# Side-chain replacements in a minibinder for a Brevundimonas NYN domain-containing protein

The target is an NYN domain-containing protein from Brevundimonas.

Target sequence: MARSGTRGGQTPAIRRDGFRLPVFRKRARLYVDGFNLHHAILDLNRHELLWLDLMALGRALLPPGERLTGAVWVSAHRPQRKDRMQAMMAYEAALVARDVRCLMGHFVVHGDHCHACGHQWMDATEKQSDVNLALSIAADAAADRFDTAYIVTTDGDHAATTRFLHESYPHKRIVSVAPPGRGHNRQLLEWAHARTEIETGMLERCGLPERVLTPSGYVERPTGWRSRAESPPPPEPSPPTPEIQRGHLRLVVSNA

Starting minibinder: MSKAEKRYEVIQLLKDISNKAGALYDILRRNPDLLDRESTKEFFSWILDKMGENVEEIKKILE

Computed backbone of the complex, before any changes:
């Protein structure tokens, strides 16, 4: 008789092997809403935790019957702030060196005005990251690249994503992952099969090394992503500018 | 905005449209029974609307 598919194609003379582990663990992939996670970590006031190994984090989230086969990180570059862009480029390079697929969108600069007084200013709006995340999951499902998807976001627009996956790929498992200090979006959960959360202790254990070797040389933890205890005393900082984040989730518009 | 900055932004928007179109094509090609489902229509419409926003942004930059 034909061989079983579990042990190098041998015979089925023995029904069971009580010590045999499954030949295939379920394939898991991690999908990270980069801004959503970034701002959740900033709200902890633990900026050193931003320098995060997403493959390690993905492995820490999995139950024993799953193995992590990849991660996708969705974010964007902000070209109007060179220091913020350099930090994100360094992080992107570190993630790519650790086999994370990075999907980078962009910020669009536009004029805006007060309808009451006519005052004008320039604003930057991040575009497309939610759609980039949603499409990466759906395309990977269609290509049968995972058995379980772990989706890190609280953005309710992803209810359309989880519903689509639930109906179109019913044999695939969808797990909602809450960023640290966040709850789950209820509409997203409606079509998810399970939920879990990122604990601060996971972040503490899943740091990247201070320097990461890439094909182009080393990249280093950005200076703004260091713990306060390890930084020199700061000069008097400038007030936050409208186009940078400072540990909160309000980043869609400039301050009035 | 400089001519170089305008060129960079248009290229990024076109690249984004192309990637989204390719992903939608791959999804449909691999699962041809999807089109009659309301969740497919909702999901694809959301993606196509975002691609349309990029098209309009390109046209605005080129004015």
């Amino acid at each position: 008789m034909a061989r079983s598919g579990t042990r190098g194609g041998q015979t089925p003379a023995i029904r069971r092997d009580g010590f045999r582990l499954p030949v295939f663990r379920k394939r898991a992939r991690l999908y990270v809403d980069g801004f959503n996670l970034h701002h959740a970590i900033l709200d902890l006031n633990r900026h050193e935790l931003l320098w995060l190994d997403l493959m390690a984090l993905g492995r820490a989230l999995l139950p024993p019957g799953e193995r992590l086969t990849g991660a996708v990180w969705v974010s964007a570059h902000r070209p109007q702030r060179k220091d913020r862009m350099q930090a994100m480029m360094a992080y992107e390079a570190a993630l790519v060196a650790r086999d994370v697929r990075c999907l980078m969108g962009h910020f669009v600069v536009h004029g805006d005005h007060c309808h009451a007084c006519g005052h004008q200013w320039m604003d930057a709006t991040e575009k497309q990251s939610d759609v980039n995340l949603a499409l990466s999951i759906a395309a990977d499902a269609a290509a049968d690249r995972f058995d379980t998807a772990y989706i890190v976001t609280t953005d309710g627009d992803h209810a359309a994503t989880t519903r689509f996956l639930h109906e179109s790929y019913p044999h695939k498992r969808i797990v909602s992952v809450a960023p640290p200090g966040r709850g789950h979006n209820r509409q997203l959960l409606e079509w998810a099969h399970a939920r879990t959360e990122i604990e601060t202790g996971m972040l503490e254990r899943c740091g990247l090394p201070e320097r990461v070797l890439t094909p182009s040389g080393y990249v280093e933890r950005p200076t703004g992503w260091r713990s306060r205890a390890e930084s020199p005393p700061p000069p008097e900082p400038s007030p936050p500018t409208p186009e940078i984040q400072r540990g909160h989730l309000r980043l869609v518009v400039s301050n009035a | 905005m400089s001519k170089a900055e305008k060129r960079y932004e248009v290229i990024q928007l076109l690249k984004d449209i192309s990637n989204k179109a390719g992903a939608l094509y791959d999804i449909l090609r691999r699962n041809p029974d999807l089109l009659d489902r309301e969740s497919t229509k909702e999901f694809f419409s959301w993606i196509l609307d975002k691609m349309g926003e990029n098209v309009e942004e390109i046209k605005k930059i080129l004015e």

Every structure and effect described here was predicted by computer, and none was measured.

## 1. R30N

R30, in the binder's first helix, lay against target A142 and A143. With R30N, predicted binding weakened. Asparagine made no lasting contact, probably because it was too short to reach these alanines.

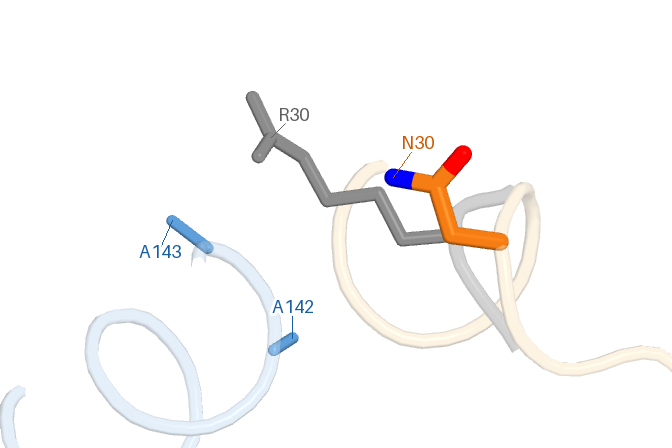
R30N beside target A142 and A143, with the old side chain gray, the new one orange and target residues blue. The close-ups each come from a single predicted structure, whose polar contacts are dashed; only those that persist from model to model count as bonds in the text.

## 2. R30Y

This candidate changed the same binder arginine, next to target A142 and A143, to tyrosine. Binding-wise, the R30Y variant was predicted to be impaired. The ring still touched both alanines, so the contacts did not explain the loss. Arginine's flexibility or charge may have mattered.

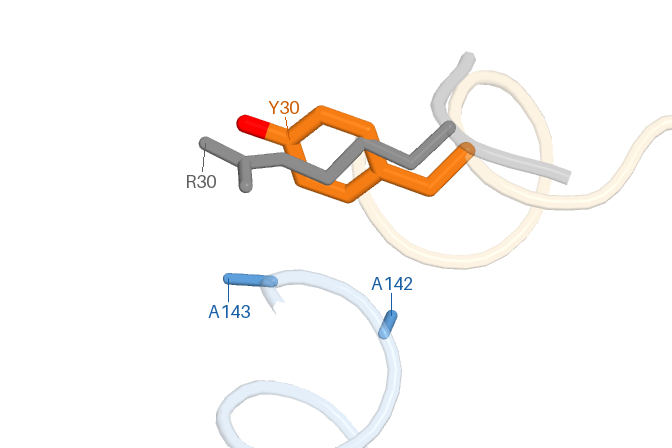
R30Y with target A142 and A143.

## 3. F44L

F44, in the binder's third helix, rested on target F164. The likely effect of F44L was that binding got neither stronger nor weaker. Leucine lost the contact, suggesting that this aromatic pairing contributed little. The starting design remained the running best.

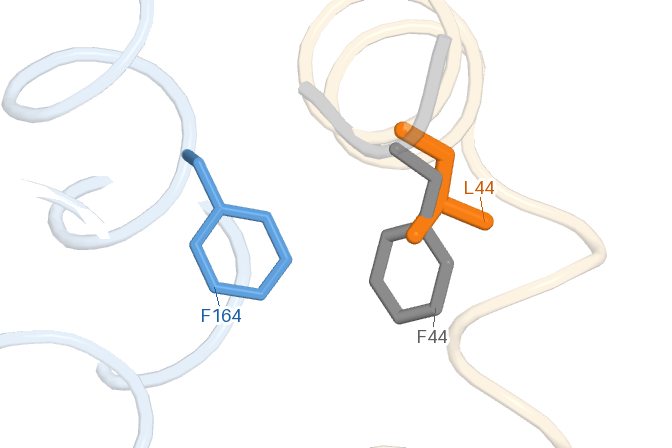
F44L with target F164.

## 4. F43W

Neighbouring binder residue F43 sat among target A134, A138, T161 and F164. Binding was modelled for F43W, which hurt it. Tryptophan kept those partners, reached target L135 and A160, and hydrogen-bonded to T161. Elsewhere, binder N31 gained target Y169 while binder L13 lost target H106. The larger ring may have nudged the binder out of its fit, despite the added contacts.

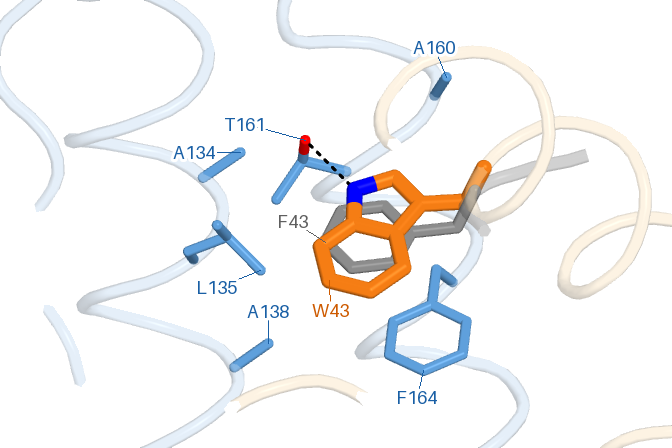
F43W with target A134, L135, A138, A160, T161 and F164.

## 5. R37H + F43V

Binder loop residue R37 hydrogen-bonded to the backbone of target E167, and F43 occupied the largely nonpolar patch between target A134 and F164. With R37H + F43V, predicted binding held steady, and neither replacement was kept.

Histidine leaned on target E167 and S168, while valine touched only A160 and F164. A smaller hydrophobic residue seemed tolerable at 43, although the histidine could have masked a cost.

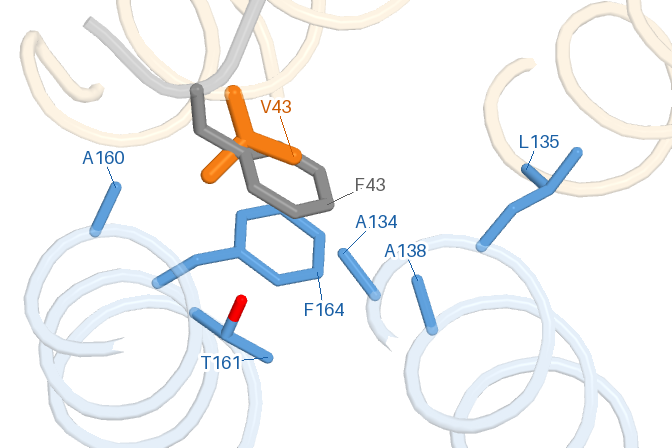
F43V with target A134, L135, A138, A160, T161 and F164.

## 6. I27T

I27, in the binder's first helix, nestled against target A138, A139 and A142. Binding-wise, the I27T variant was predicted to be severely impaired. The binder could no longer be placed reliably on the target. Threonine is branched like isoleucine but smaller and polar, and the alanines' methyl groups probably needed a fuller nonpolar partner.

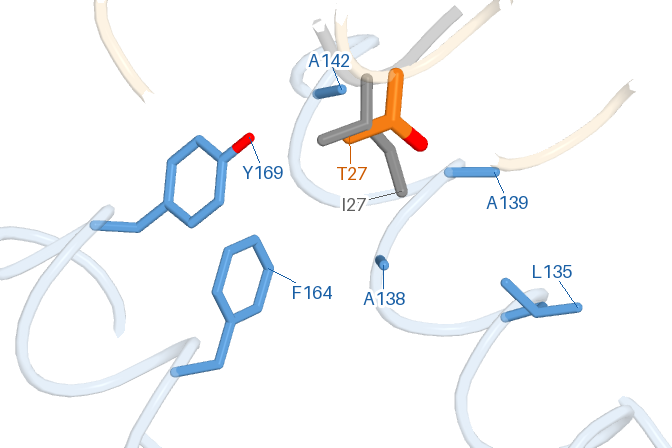
I27T with target L135, A138, A139, A142, F164 and Y169.

## 7. N54Q

N54, in the binder's third helix, touched and hydrogen-bonded to target Q128. The likely effect of N54Q was that binding got stronger, and this candidate became the running best. Glutamine stayed against Q128 without the hydrogen bond. Its extra methylene may have allowed an easier fit, or its greater helix propensity may have helped, but the contacts alone did not explain the gain.

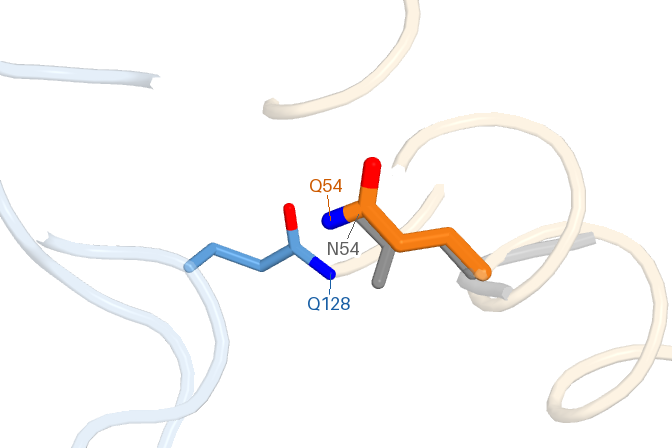
N54Q with target Q128.

## 8. D16E + K50R

D16, in the binder's first helix, hydrogen-bonded to target N132. K50, in the third, touched target V131 and made a backbone hydrogen bond with Q128. Binding was modelled for D16E + K50R, which helped it, and both joined N54Q in the running best.

The binder shifted position. Its E16 lay against target G105 and H106, hydrogen-bonding to the H106 backbone, while R50 kept lysine's partners and added target K127. Binder E9 also reached target V108, and binder E57 hydrogen-bonded to target H110. Closer engagement of this target loop may have driven the gain, but neither replacement could be credited alone.

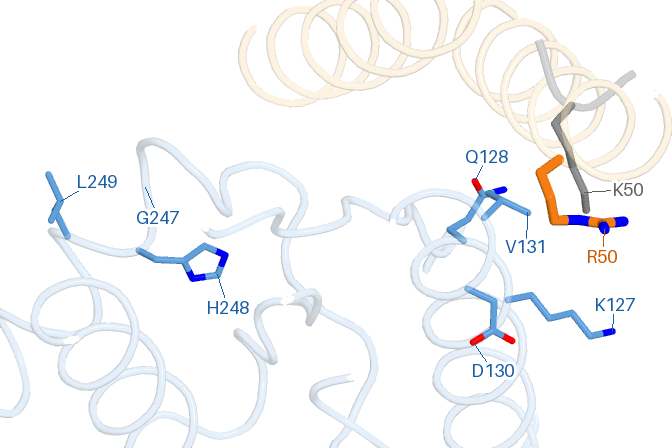
K50R with target K127, Q128, D130 and V131, among other residues.

## 9. T40I

T40, in the binder's third helix, touched target F164. With T40I, predicted binding weakened. Isoleucine still met F164, but binder L34 and R37 lost target S168. Binder R50 also came near the like-charged target K127, which gained a salt bridge to binder E53. The extra bulk may have disturbed how the binder sat.

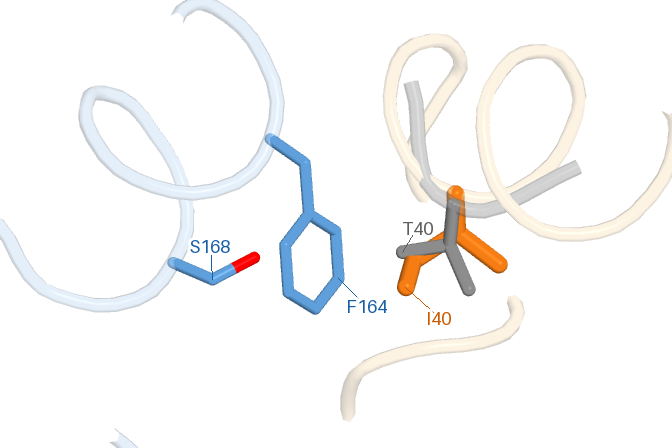
T40I with target F164 and S168.

## 10. R50V

Binder R50 lay along target K127, Q128 and V131. Binding-wise, the R50V variant was predicted to be unchanged, so arginine stayed. Valine kept only V131, and binder Q54 lost target Q128, while binder E53 formed a salt bridge with target K127. That bridge may have offset the losses, or arginine's extra reach may have counted for little.

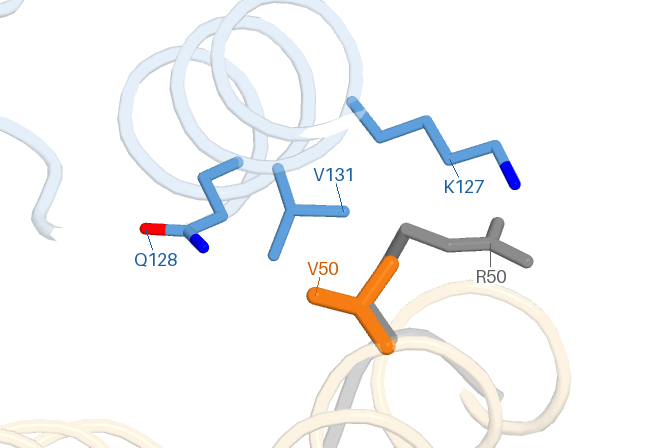
R50V with target K127, Q128 and V131.

## 11. I27F

This candidate put phenylalanine where binder I27 met target A138, A139 and A142. The likely effect of I27F was that binding got much weaker. The ring only grazed target A142 and Y169. Binder L24 lost target L135, and binder K20 lost its hydrogen bond to target N132. Taken with I27T, this suggested that the site needed the right shape as well as nonpolar character.

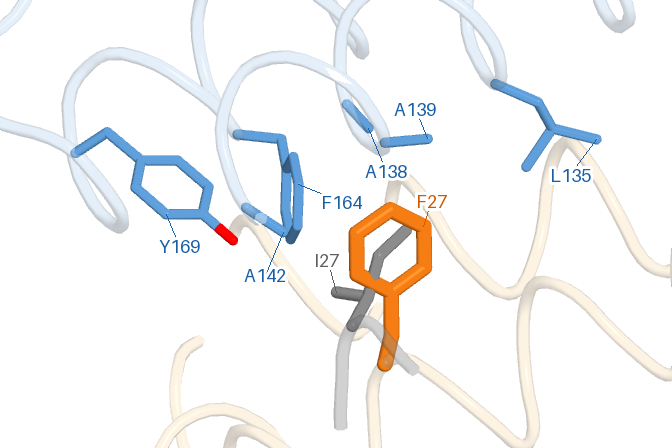
I27F with target L135, A138, A139, A142, F164 and Y169.

## 12. W46N

W46, in the binder's third helix, spread across target D130, V131, A134, D157 and A160. Binding was modelled for W46N, which hurt it badly. Asparagine merely brushed V131, and the salt bridge between binder E42 and target R163 disappeared. A small amide presumably could not cover the surface that the broad indole ring had buried.

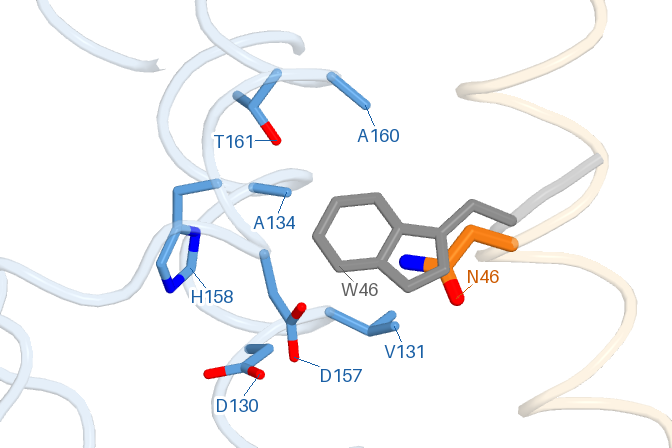
W46N with target D130, V131, A134, D157, H158, A160 and T161.

## 13. R7Y + K60N

R7, in the binder's first helix, had no consistent target partner, while K60, in the third, touched target H110. With R7Y + K60N, predicted binding held steady, and the running best stood. Neither new residue made lasting contact, suggesting that both positions were peripheral.

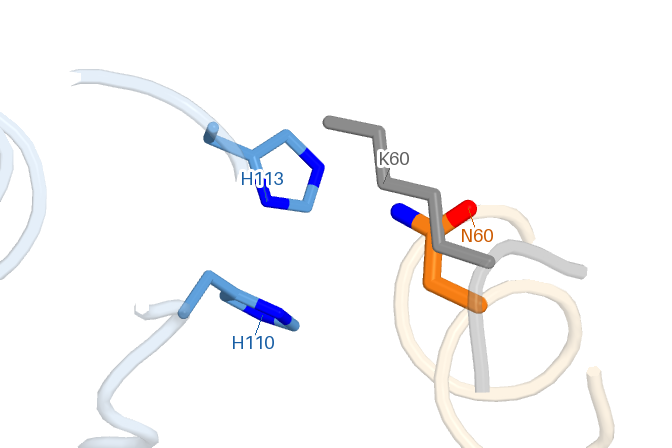
K60N with target H110 and H113.

## 14. E9D

E9, in the binder's first helix, touched target H106 and V108 and hydrogen-bonded to H106. Binding-wise, the E9D variant was predicted to be improved, and it became the running best. Aspartate kept the hydrogen bond and the V108 contact but no longer lay against H106. A shorter side chain may have given up less freedom to make that bond, though no new contact accounted for the gain.

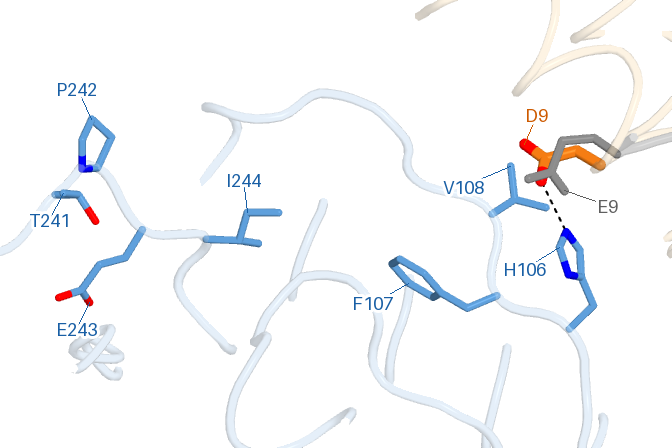
E9D with target H106, F107 and V108, among other residues.

## 15. F43S

Binder F43 still sat among target A134, A138, T161 and F164. The likely effect of F43S was that binding got far weaker. No dependable bound arrangement emerged. Small, polar serine probably left the patch uncovered, whereas valine had at least offered nonpolar surface.

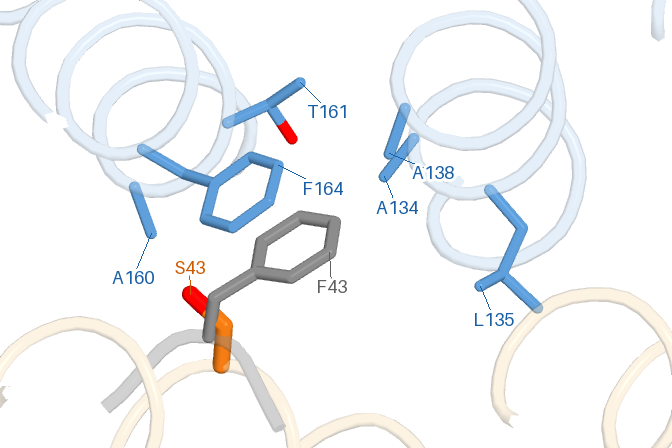
F43S with target A134, L135, A138, A160, T161 and F164.

## What the target favors

The best design overall was candidate 14, carrying E9D + D16E + K50R + N54Q. It was predicted to bind far better than the start, with a confidently modelled interface.

Final minibinder: MSKAEKRYDVIQLLKEISNKAGALYDILRRNPDLLDRESTKEFFSWILDRMGEQVEEIKKILE

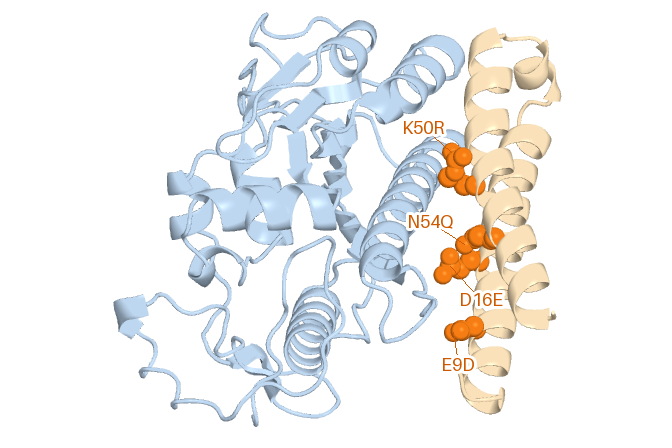
The final complex, with the target pale blue, the binder pale orange and the side chains that differ from the start as orange spheres.

The predictions favored a well-fitted hydrophobic core on the target's helices: binder I27 against target A138, A139 and A142, binder F43 between target A134 and F164, and binder W46 across target V131, A134 and D157. Position 27 preferred a branched aliphatic side chain, 43 a hydrophobic one no larger than phenylalanine, and 46 a broad ring.

Around this core, the predictions favored arginine at binder position 30, threonine at 40, glutamine at 54 beside target Q128, and aspartate at 9 beside target H106. Binder E16, also at H106, was favored together with R50. Binder positions 7, 44, 50 and 60 appeared more forgiving.

The replacements to avoid were small polar residues at binder positions 27, 43 and 46, and extra bulk at 27, 40 and 43, which weakened predicted binding even when it added contacts.